Interface edits in a minibinder against a DUF6318 family protein

Target, a DUF6318 family protein from Jatrophihabitans telluris (possibly one domain of it): MDQIPPGRPAEWVPAGVSTTAPFRETGDVLPRFNLAMFTNDQAGAVAASKYYLSASNWSLASNSASATEAICDDATCRSNAEVLRSHQKRGYHFEGGRQQMLSSAVFKSDDAPRAEWIVQIGLKFAATVTVNAQGVVVKVEPAGRAVENVYLRWSGSMWRVSGLYLAGRRQISPRRSR

Starting binder, 63 residues: MVKELEVEMKEEDLEEFAKIISESSDLPVKIEKNGNTLKISFEDPDDVVLILAILEAFILYKP

Here is the predicted structure of the unmutated complex.
Amino acid sequence: MDQIPPGRPAEWVPAGVSTTAPFRETGDVLPRFNLAMFTNDQAGAVAASKYYLSASNWSLASNSASATEAICDDATCRSNAEVLRSHQKRGYHFEGGRQQMLSSAVFKSDDAPRAEWIVQIGLKFAATVTVNAQGVVVKVEPAGRAVENVYLRWSGSMWRVSGLYLAGRRQISPRRSR
Amino acid sequence: MVKELEVEMKEEDLEEFAKIISESSDLPVKIEKNGNTLKISFEDPDDVVLILAILEAFILYKP
């Protein structure tokens, strides 16, 4: 968990985040904590949810879970991290799969011990290609749209992801080739 | 209990979404639009479930 750097910059790269990105694509951005995430309010929770999405995209570029694990406090996001680690061990990587935020909807949680805020993120995602160690495509997942609920809990110093739910999903191009 | 929902999206899409919400006769809600942000206030907590369902469909099935 990163501390706020001296000088209190508006944004910074969290400590321990992999900056090596062997699978970087045009538009991939090294994720940064926003100082707002360190304030115990609604805007801070929203900022944390936006960091999580940016970190998720960077995990594909770096083939590393370090960026998402920086705010992960939930079994589902830890499970996503394990998938990446498994791919790294096997020499697998992803191409595509980037997510773009279309909307956010923030509301107060009814499950306060789990989370103070919930942010529902509407997103679209590119088709995802899984490539094995020999450079062979072994899986193609079509592009689509999704709606995901991100639960945010205040840790005492920053917002952390305390739950992830897929609320809905639609594939845009389910079948194009063999 | 959830009494307020704040929605952010691209302004042209938000205008369309706000129209859908305001024209829904079964949703006695108050809306306040400010740029790319829409605040929705409601008296019945069950209405938040319906609002979120409408938003989900709007996002998933928008061209």

The site is mostly β-strand, spanning target residues Leu102 to Phe107, Gln120 to Leu123, Arg145 to Val147 and Ala167 to Arg170, with Gln42 and Lys50 contributed by helices. Apart from those last two, any residue numbered 63 or below belongs to the binder. The binder's first strand pairs with the target's Ser104 and Val106, its second helix lies across the face from Phe107 to Arg170, and its tail reaches Arg145.

All structures and outcomes here are computed, and none comes from an experiment. Each step edits the best design so far, called the parent, and is compared with it.

Step 1. Glutamate 56 to aspartate, together with lysine 62 to glutamate, is expected to give a weaker binder. In the second helix, Asp56 stays against the target's Val147 and adds a hydrogen bond to Gln120. In the tail, Glu62 loses the backbone hydrogen bond to Arg145 and only grazes Arg145 and Arg170, so an acid near these arginines forms no salt bridge. Either edit could be responsible, and neither is kept.

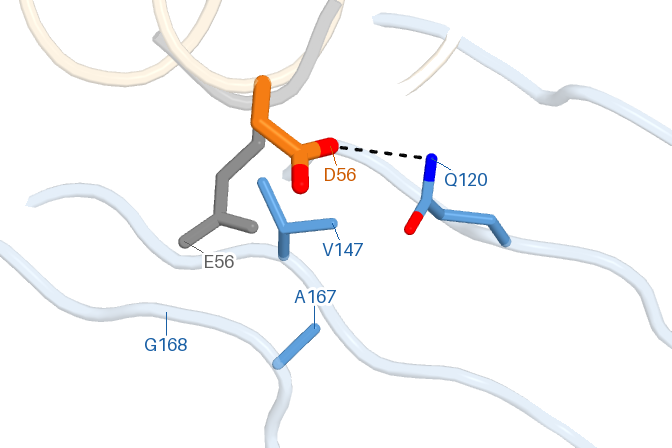
Glutamate 56 to aspartate near target Gln120, Val147, Ala167 and Gly168, with the old side chain gray, the new one orange and the target's residues blue. Only one of the repeated predictions is pictured each time, with dashes for its possible hydrogen bonds; the text follows the consensus of the predictions, so the two can differ.

Step 2. Lysine 62 to glycine is expected to help. Gly62 gives up the backbone hydrogen bond to the target's Arg145 and hardly meets that residue, so the contacts do not explain the gain. Removing a positive charge near the target's arginines may contribute, as may a more flexible tail. This design becomes the parent.

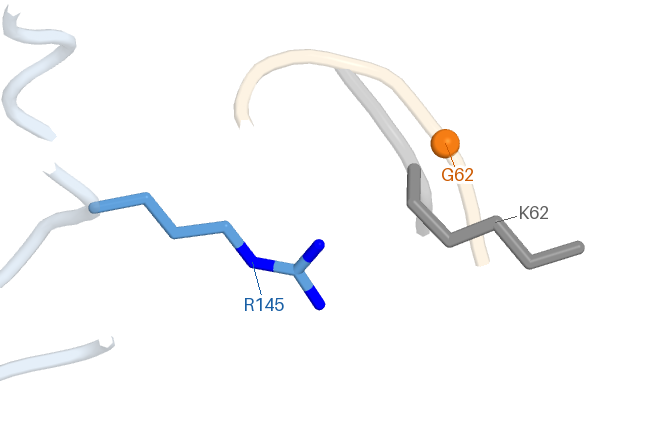
Lysine 62 to glycine, beside target Arg145.

Step 3. For glutamate 8 to threonine, the predicted effect is neutral. This first-strand position loses its salt bridge with the target's Lys50 but keeps its main-chain hydrogen bond with Ser104. The charge pair seems dispensable, or is offset by threonine's preference for strands. Glu8 stays.

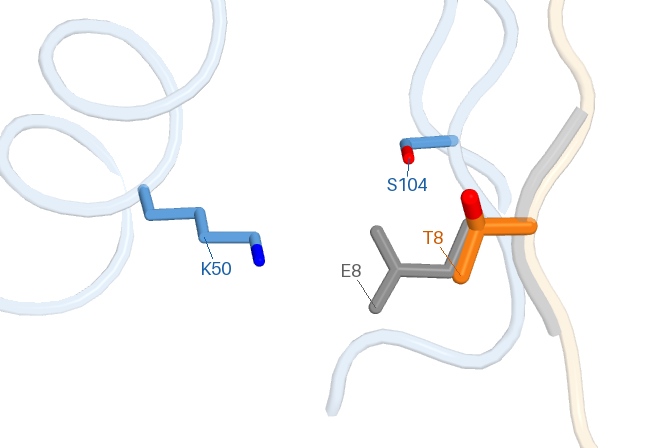
Glutamate 8 to threonine, with target Lys50 and Ser104.

Step 4. Glutamate 6 to histidine is expected to make little difference. The hydrogen bond to the target's Gln42 gives way to a ring resting against Gln42 and Val106, while the backbone pairing with Val106 persists. A polar contact appears to be traded evenly for packing, and the parent is unchanged.

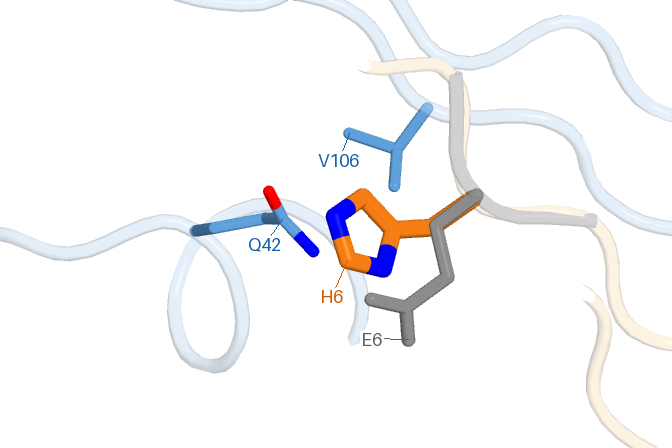
Glutamate 6 to histidine, with target Gln42 and Val106.

Step 5. With leucine 60 to tryptophan, the design is expected to be a much weaker binder. Leu60, at the end of the second helix, nestles between the target's Arg145 to Val147 and Gly168 to Arg169, and its backbone hydrogen-bonds to Arg170. Trp60 still reaches most of this patch but loses Arg169 and the hydrogen bond, and neighboring Ile59 lifts away from Leu102 and Ser103. The indole is probably too bulky to let the helix end seat properly. Leu60 is retained.

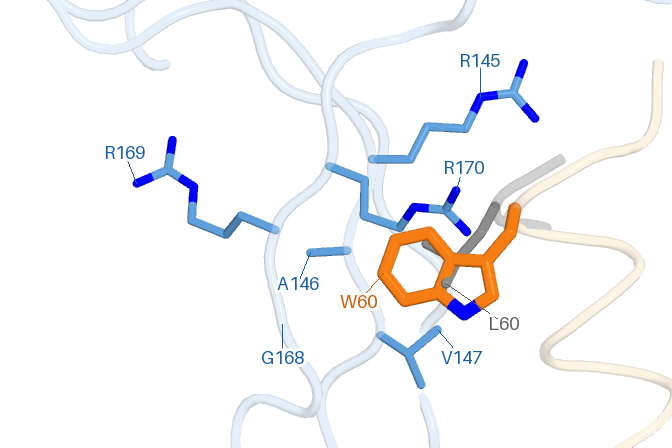
Leucine 60 to tryptophan, among target Arg145 to Val147 and Gly168 to Arg170.

Step 6. Isoleucine 59 to aspartate has a strongly negative predicted effect. In the parent, this helix residue covers the target's Leu102, Ser103, Gly122 and Val147, with a backbone hydrogen bond to Arg145. The variant cannot be placed reliably on the target, so its contacts are unknown. A likely reason is the cost of stripping water from a carboxylate on a largely nonpolar patch. The edit is dropped.

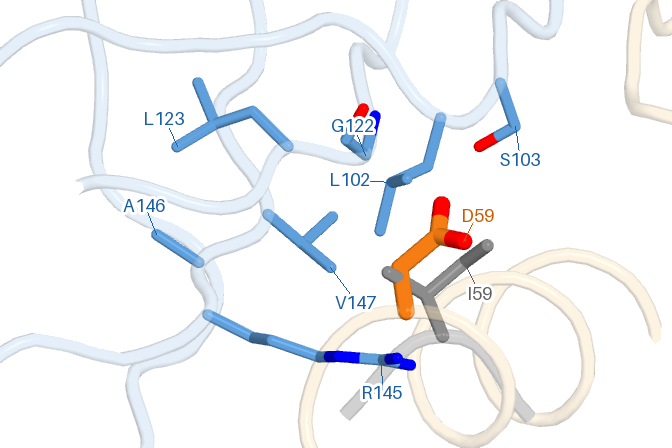
Isoleucine 59 to aspartate, laid onto the earlier design's pose, near target Leu102, Ser103, Gly122 and Val147.

Step 7. Isoleucine 59 to valine, paired with proline 63 to isoleucine, leaves predicted binding about level. The shorter Val59 keeps the target's Gly122 and Val147 but no longer reaches Leu102 or Ser103. At the tip of the tail, Ile63 picks up Leu102, and both positions keep their backbone hydrogen bonds to Arg145. The edits could be offsetting each other or could each be harmless. Neither is carried forward.

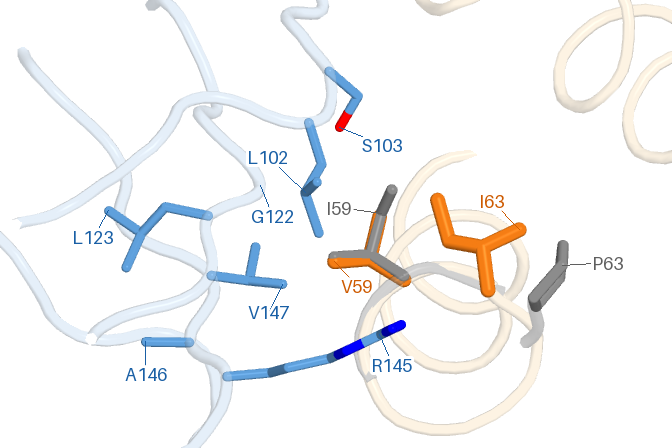
Isoleucine 59 to valine and proline 63 to isoleucine, around target Leu102, Ser103, Gly122, Arg145 and Val147.

Step 8. Glutamate 6 to leucine and valine 48 to glutamine together are expected to make a stronger binder. Leu6 loses the hydrogen bond to the target's Gln42, keeps the strand pairing with Val106 and adds side-chain packing there. In the second helix, Val48 had no consistent target contact, whereas the longer Gln48 reaches Phe107. Better coverage of these adjacent hydrophobic residues plausibly explains the gain, though it cannot be assigned to either edit alone. Both join Gly62 in the new parent.

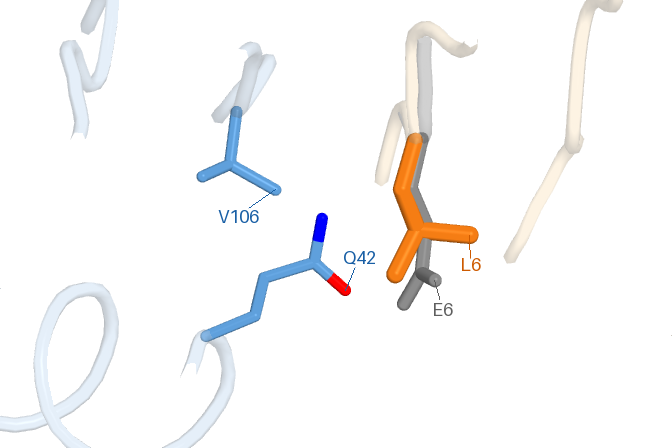
Glutamate 6 to leucine, with target Gln42 and Val106.

Step 9. Isoleucine 59 to phenylalanine is expected to hurt. The ring keeps most of the old contacts, loses the target's Ser103 and adds packing against Leu123 and Arg145. Elsewhere, Glu56 gains contact with Ala167 and the Glu8 salt bridge to Lys50 breaks. Losing that bridge was tolerated in step 3, so it may here be a sign that the larger ring shifts the binder on the site. Ile59 remains.

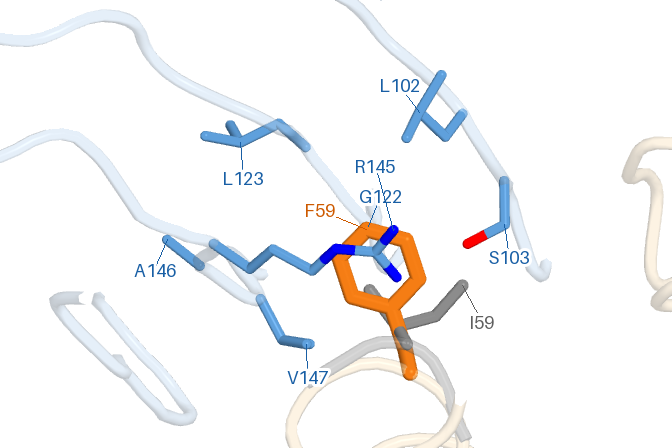
Isoleucine 59 to phenylalanine, near target Leu102, Ser103, Gly122, Leu123, Arg145 and Val147.

Step 10. Valine 7 to isoleucine has no clear predicted effect. Val7, in the first strand, only skims the target's Ser104 and Ala105, while Ile7 settles against Ala105. The extra contact is apparently too small to matter, and the parent keeps valine.

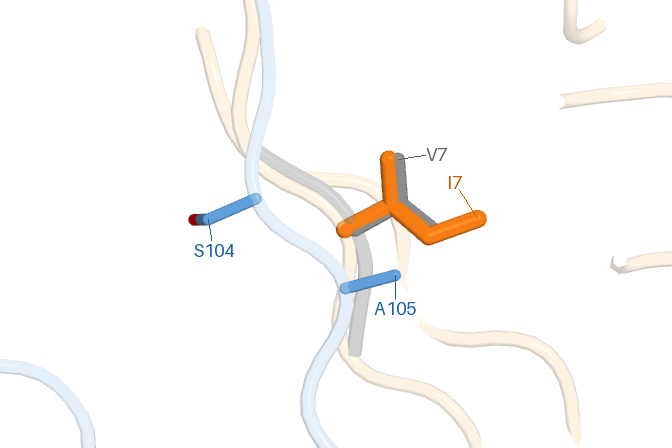
Valine 7 to isoleucine, with target Ser104 and Ala105.

Step 11. For methionine 9 to alanine with glutamate 56 to glutamine, the predicted effect is negative. Ala9, in the loop after the first strand, still touches the target's Ser103, but Ile59 loses its own contact there. Gln56 keeps Val147 and adds packing against Ala167 and a hydrogen bond to its backbone. Removing methionine's bulk may loosen the packing around Ser103, although this step alone cannot separate the edits. Both are discarded.

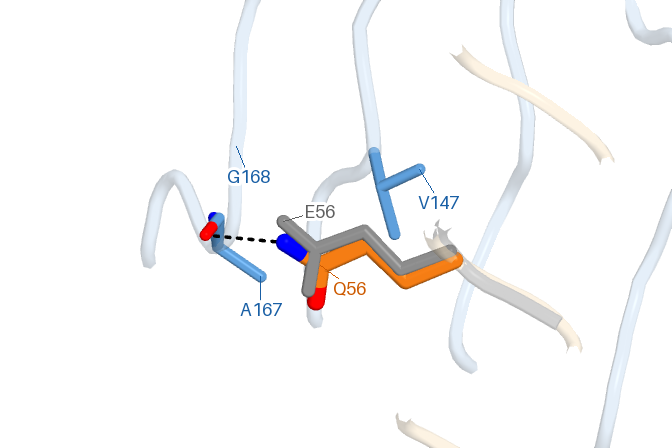
Glutamate 56 to glutamine, with target Val147, Ala167 and Gly168.

Step 12. Isoleucine 59 to valine, now on its own, is expected to bind about as well as the parent. Val59 again lets go of the target's Leu102 and Ser103 while holding Gly122, Val147 and the backbone hydrogen bond to Arg145. Valine thus seems to need no compensation from Ile63, and the contacts it retains are probably the ones that count. The parent stands.

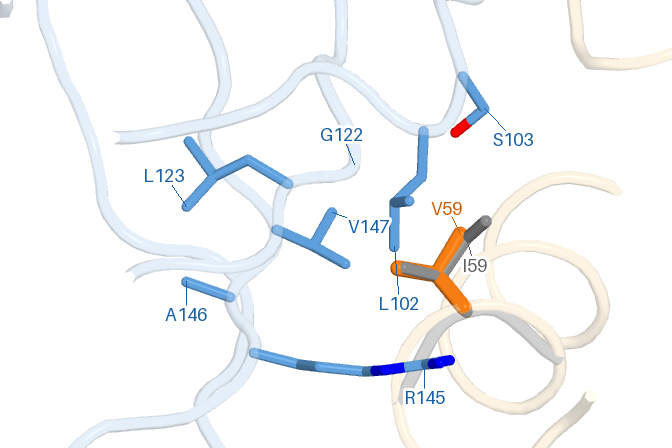
Isoleucine 59 to valine, near target Leu102, Ser103, Gly122, Arg145 and Val147.

Step 13. Combining glutamate 56 to glutamine with isoleucine 59 to valine is expected neither to help nor to hurt. Gln56 lies against the target's Val147 as glutamate did, without the Ala167 contacts of step 11, and Val59 behaves as before. Both edits preserve the coverage of Val147, which may be why little changes. Neither is adopted.

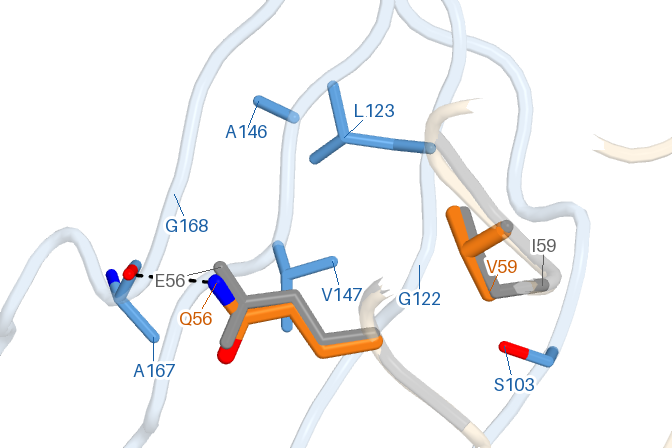
Isoleucine 59 to valine and glutamate 56 to glutamine, near target Ser103, Gly122, Val147 and Ala167.

Step 14. The predicted effect of glutamate 56 to glutamine alone is negligible. Contact with the target's Val147 is preserved, and the negative charge appears unnecessary. This points to the loss of Met9, alone or in combination with Gln56, as the cause of the decline in step 11. Glu56 stays in the parent.

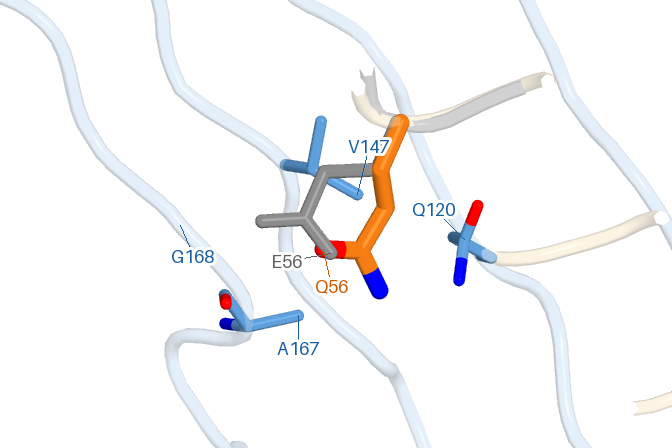
Glutamate 56 to glutamine, with target Gln120, Val147, Ala167 and Gly168.

Step 15. Glutamate 56 to alanine leaves expected binding essentially unchanged. Even a methyl group reaches the target's Val147, suggesting that the part of the side chain nearest the helix does the packing. Alanine's strong helix preference may also offset the lost atoms. The edit is not kept.

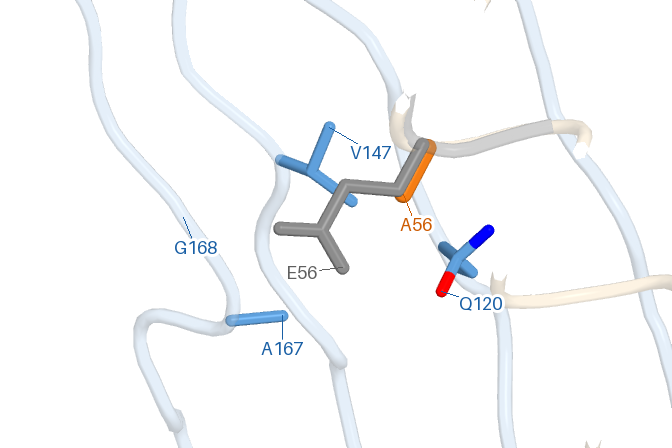
Glutamate 56 to alanine, with target Gln120, Val147, Ala167 and Gly168.

Step 16. With leucine 6 to tryptophan, the design is expected to be an equally strong binder. Trp6 keeps the strand pairing and the packing with the target's Val106, and extends to Gln42. This position evidently has room for a large ring but draws no added benefit from it. Leu6 is retained.

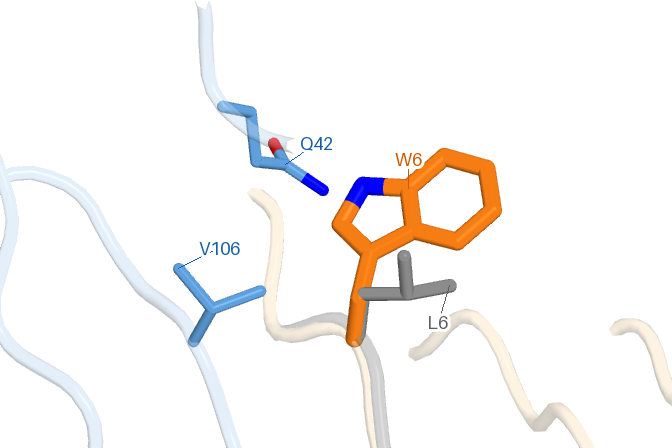
Leucine 6 to tryptophan, with target Gln42 and Val106.

The best design overall comes from step 8 and carries glutamate 6 to leucine, valine 48 to glutamine and lysine 62 to glycine. It is expected to be a stronger binder than the starting design, and its interface is modelled with confidence.

Final binder: MVKELLVEMKEEDLEEFAKIISESSDLPVKIEKNGNTLKISFEDPDDQVLILAILEAFILYGP

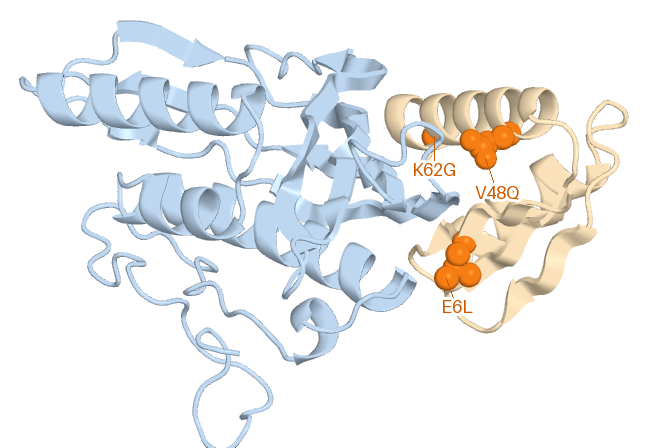
The whole final complex, with the target pale blue, the binder pale orange and the side chains that differ from the start as orange spheres.

Against this target, the predictions favor a helix anchored by medium-sized aliphatic side chains at binder positions 59 and 60. Position 59 takes isoleucine or valine over the target's Gly122 and Val147, and position 60 suits leucine between the Arg145 and Arg170 strands. Charge at 59 and large rings at either position are best avoided. The binder's Glu56 can give way to glutamine or alanine, but Met9 is probably worth keeping beside the target's Ser103. In the tail, glycine is preferred to lysine at 62.

Along the binder's first strand, the backbone pairing of positions 6 and 8 with the target's Val106 and Ser104 survives every substitution tried there, while the side-chain bonds to Gln42 and Lys50 look optional. The predictions favor leucine at 6, or equally tryptophan, over Val106, together with glutamine at 48, which joins the binder's untested Leu5 and Leu52 around Phe107. Added contacts alone are a poor guide on this surface, where side chains that fit without disturbing their neighbors fare best in the models.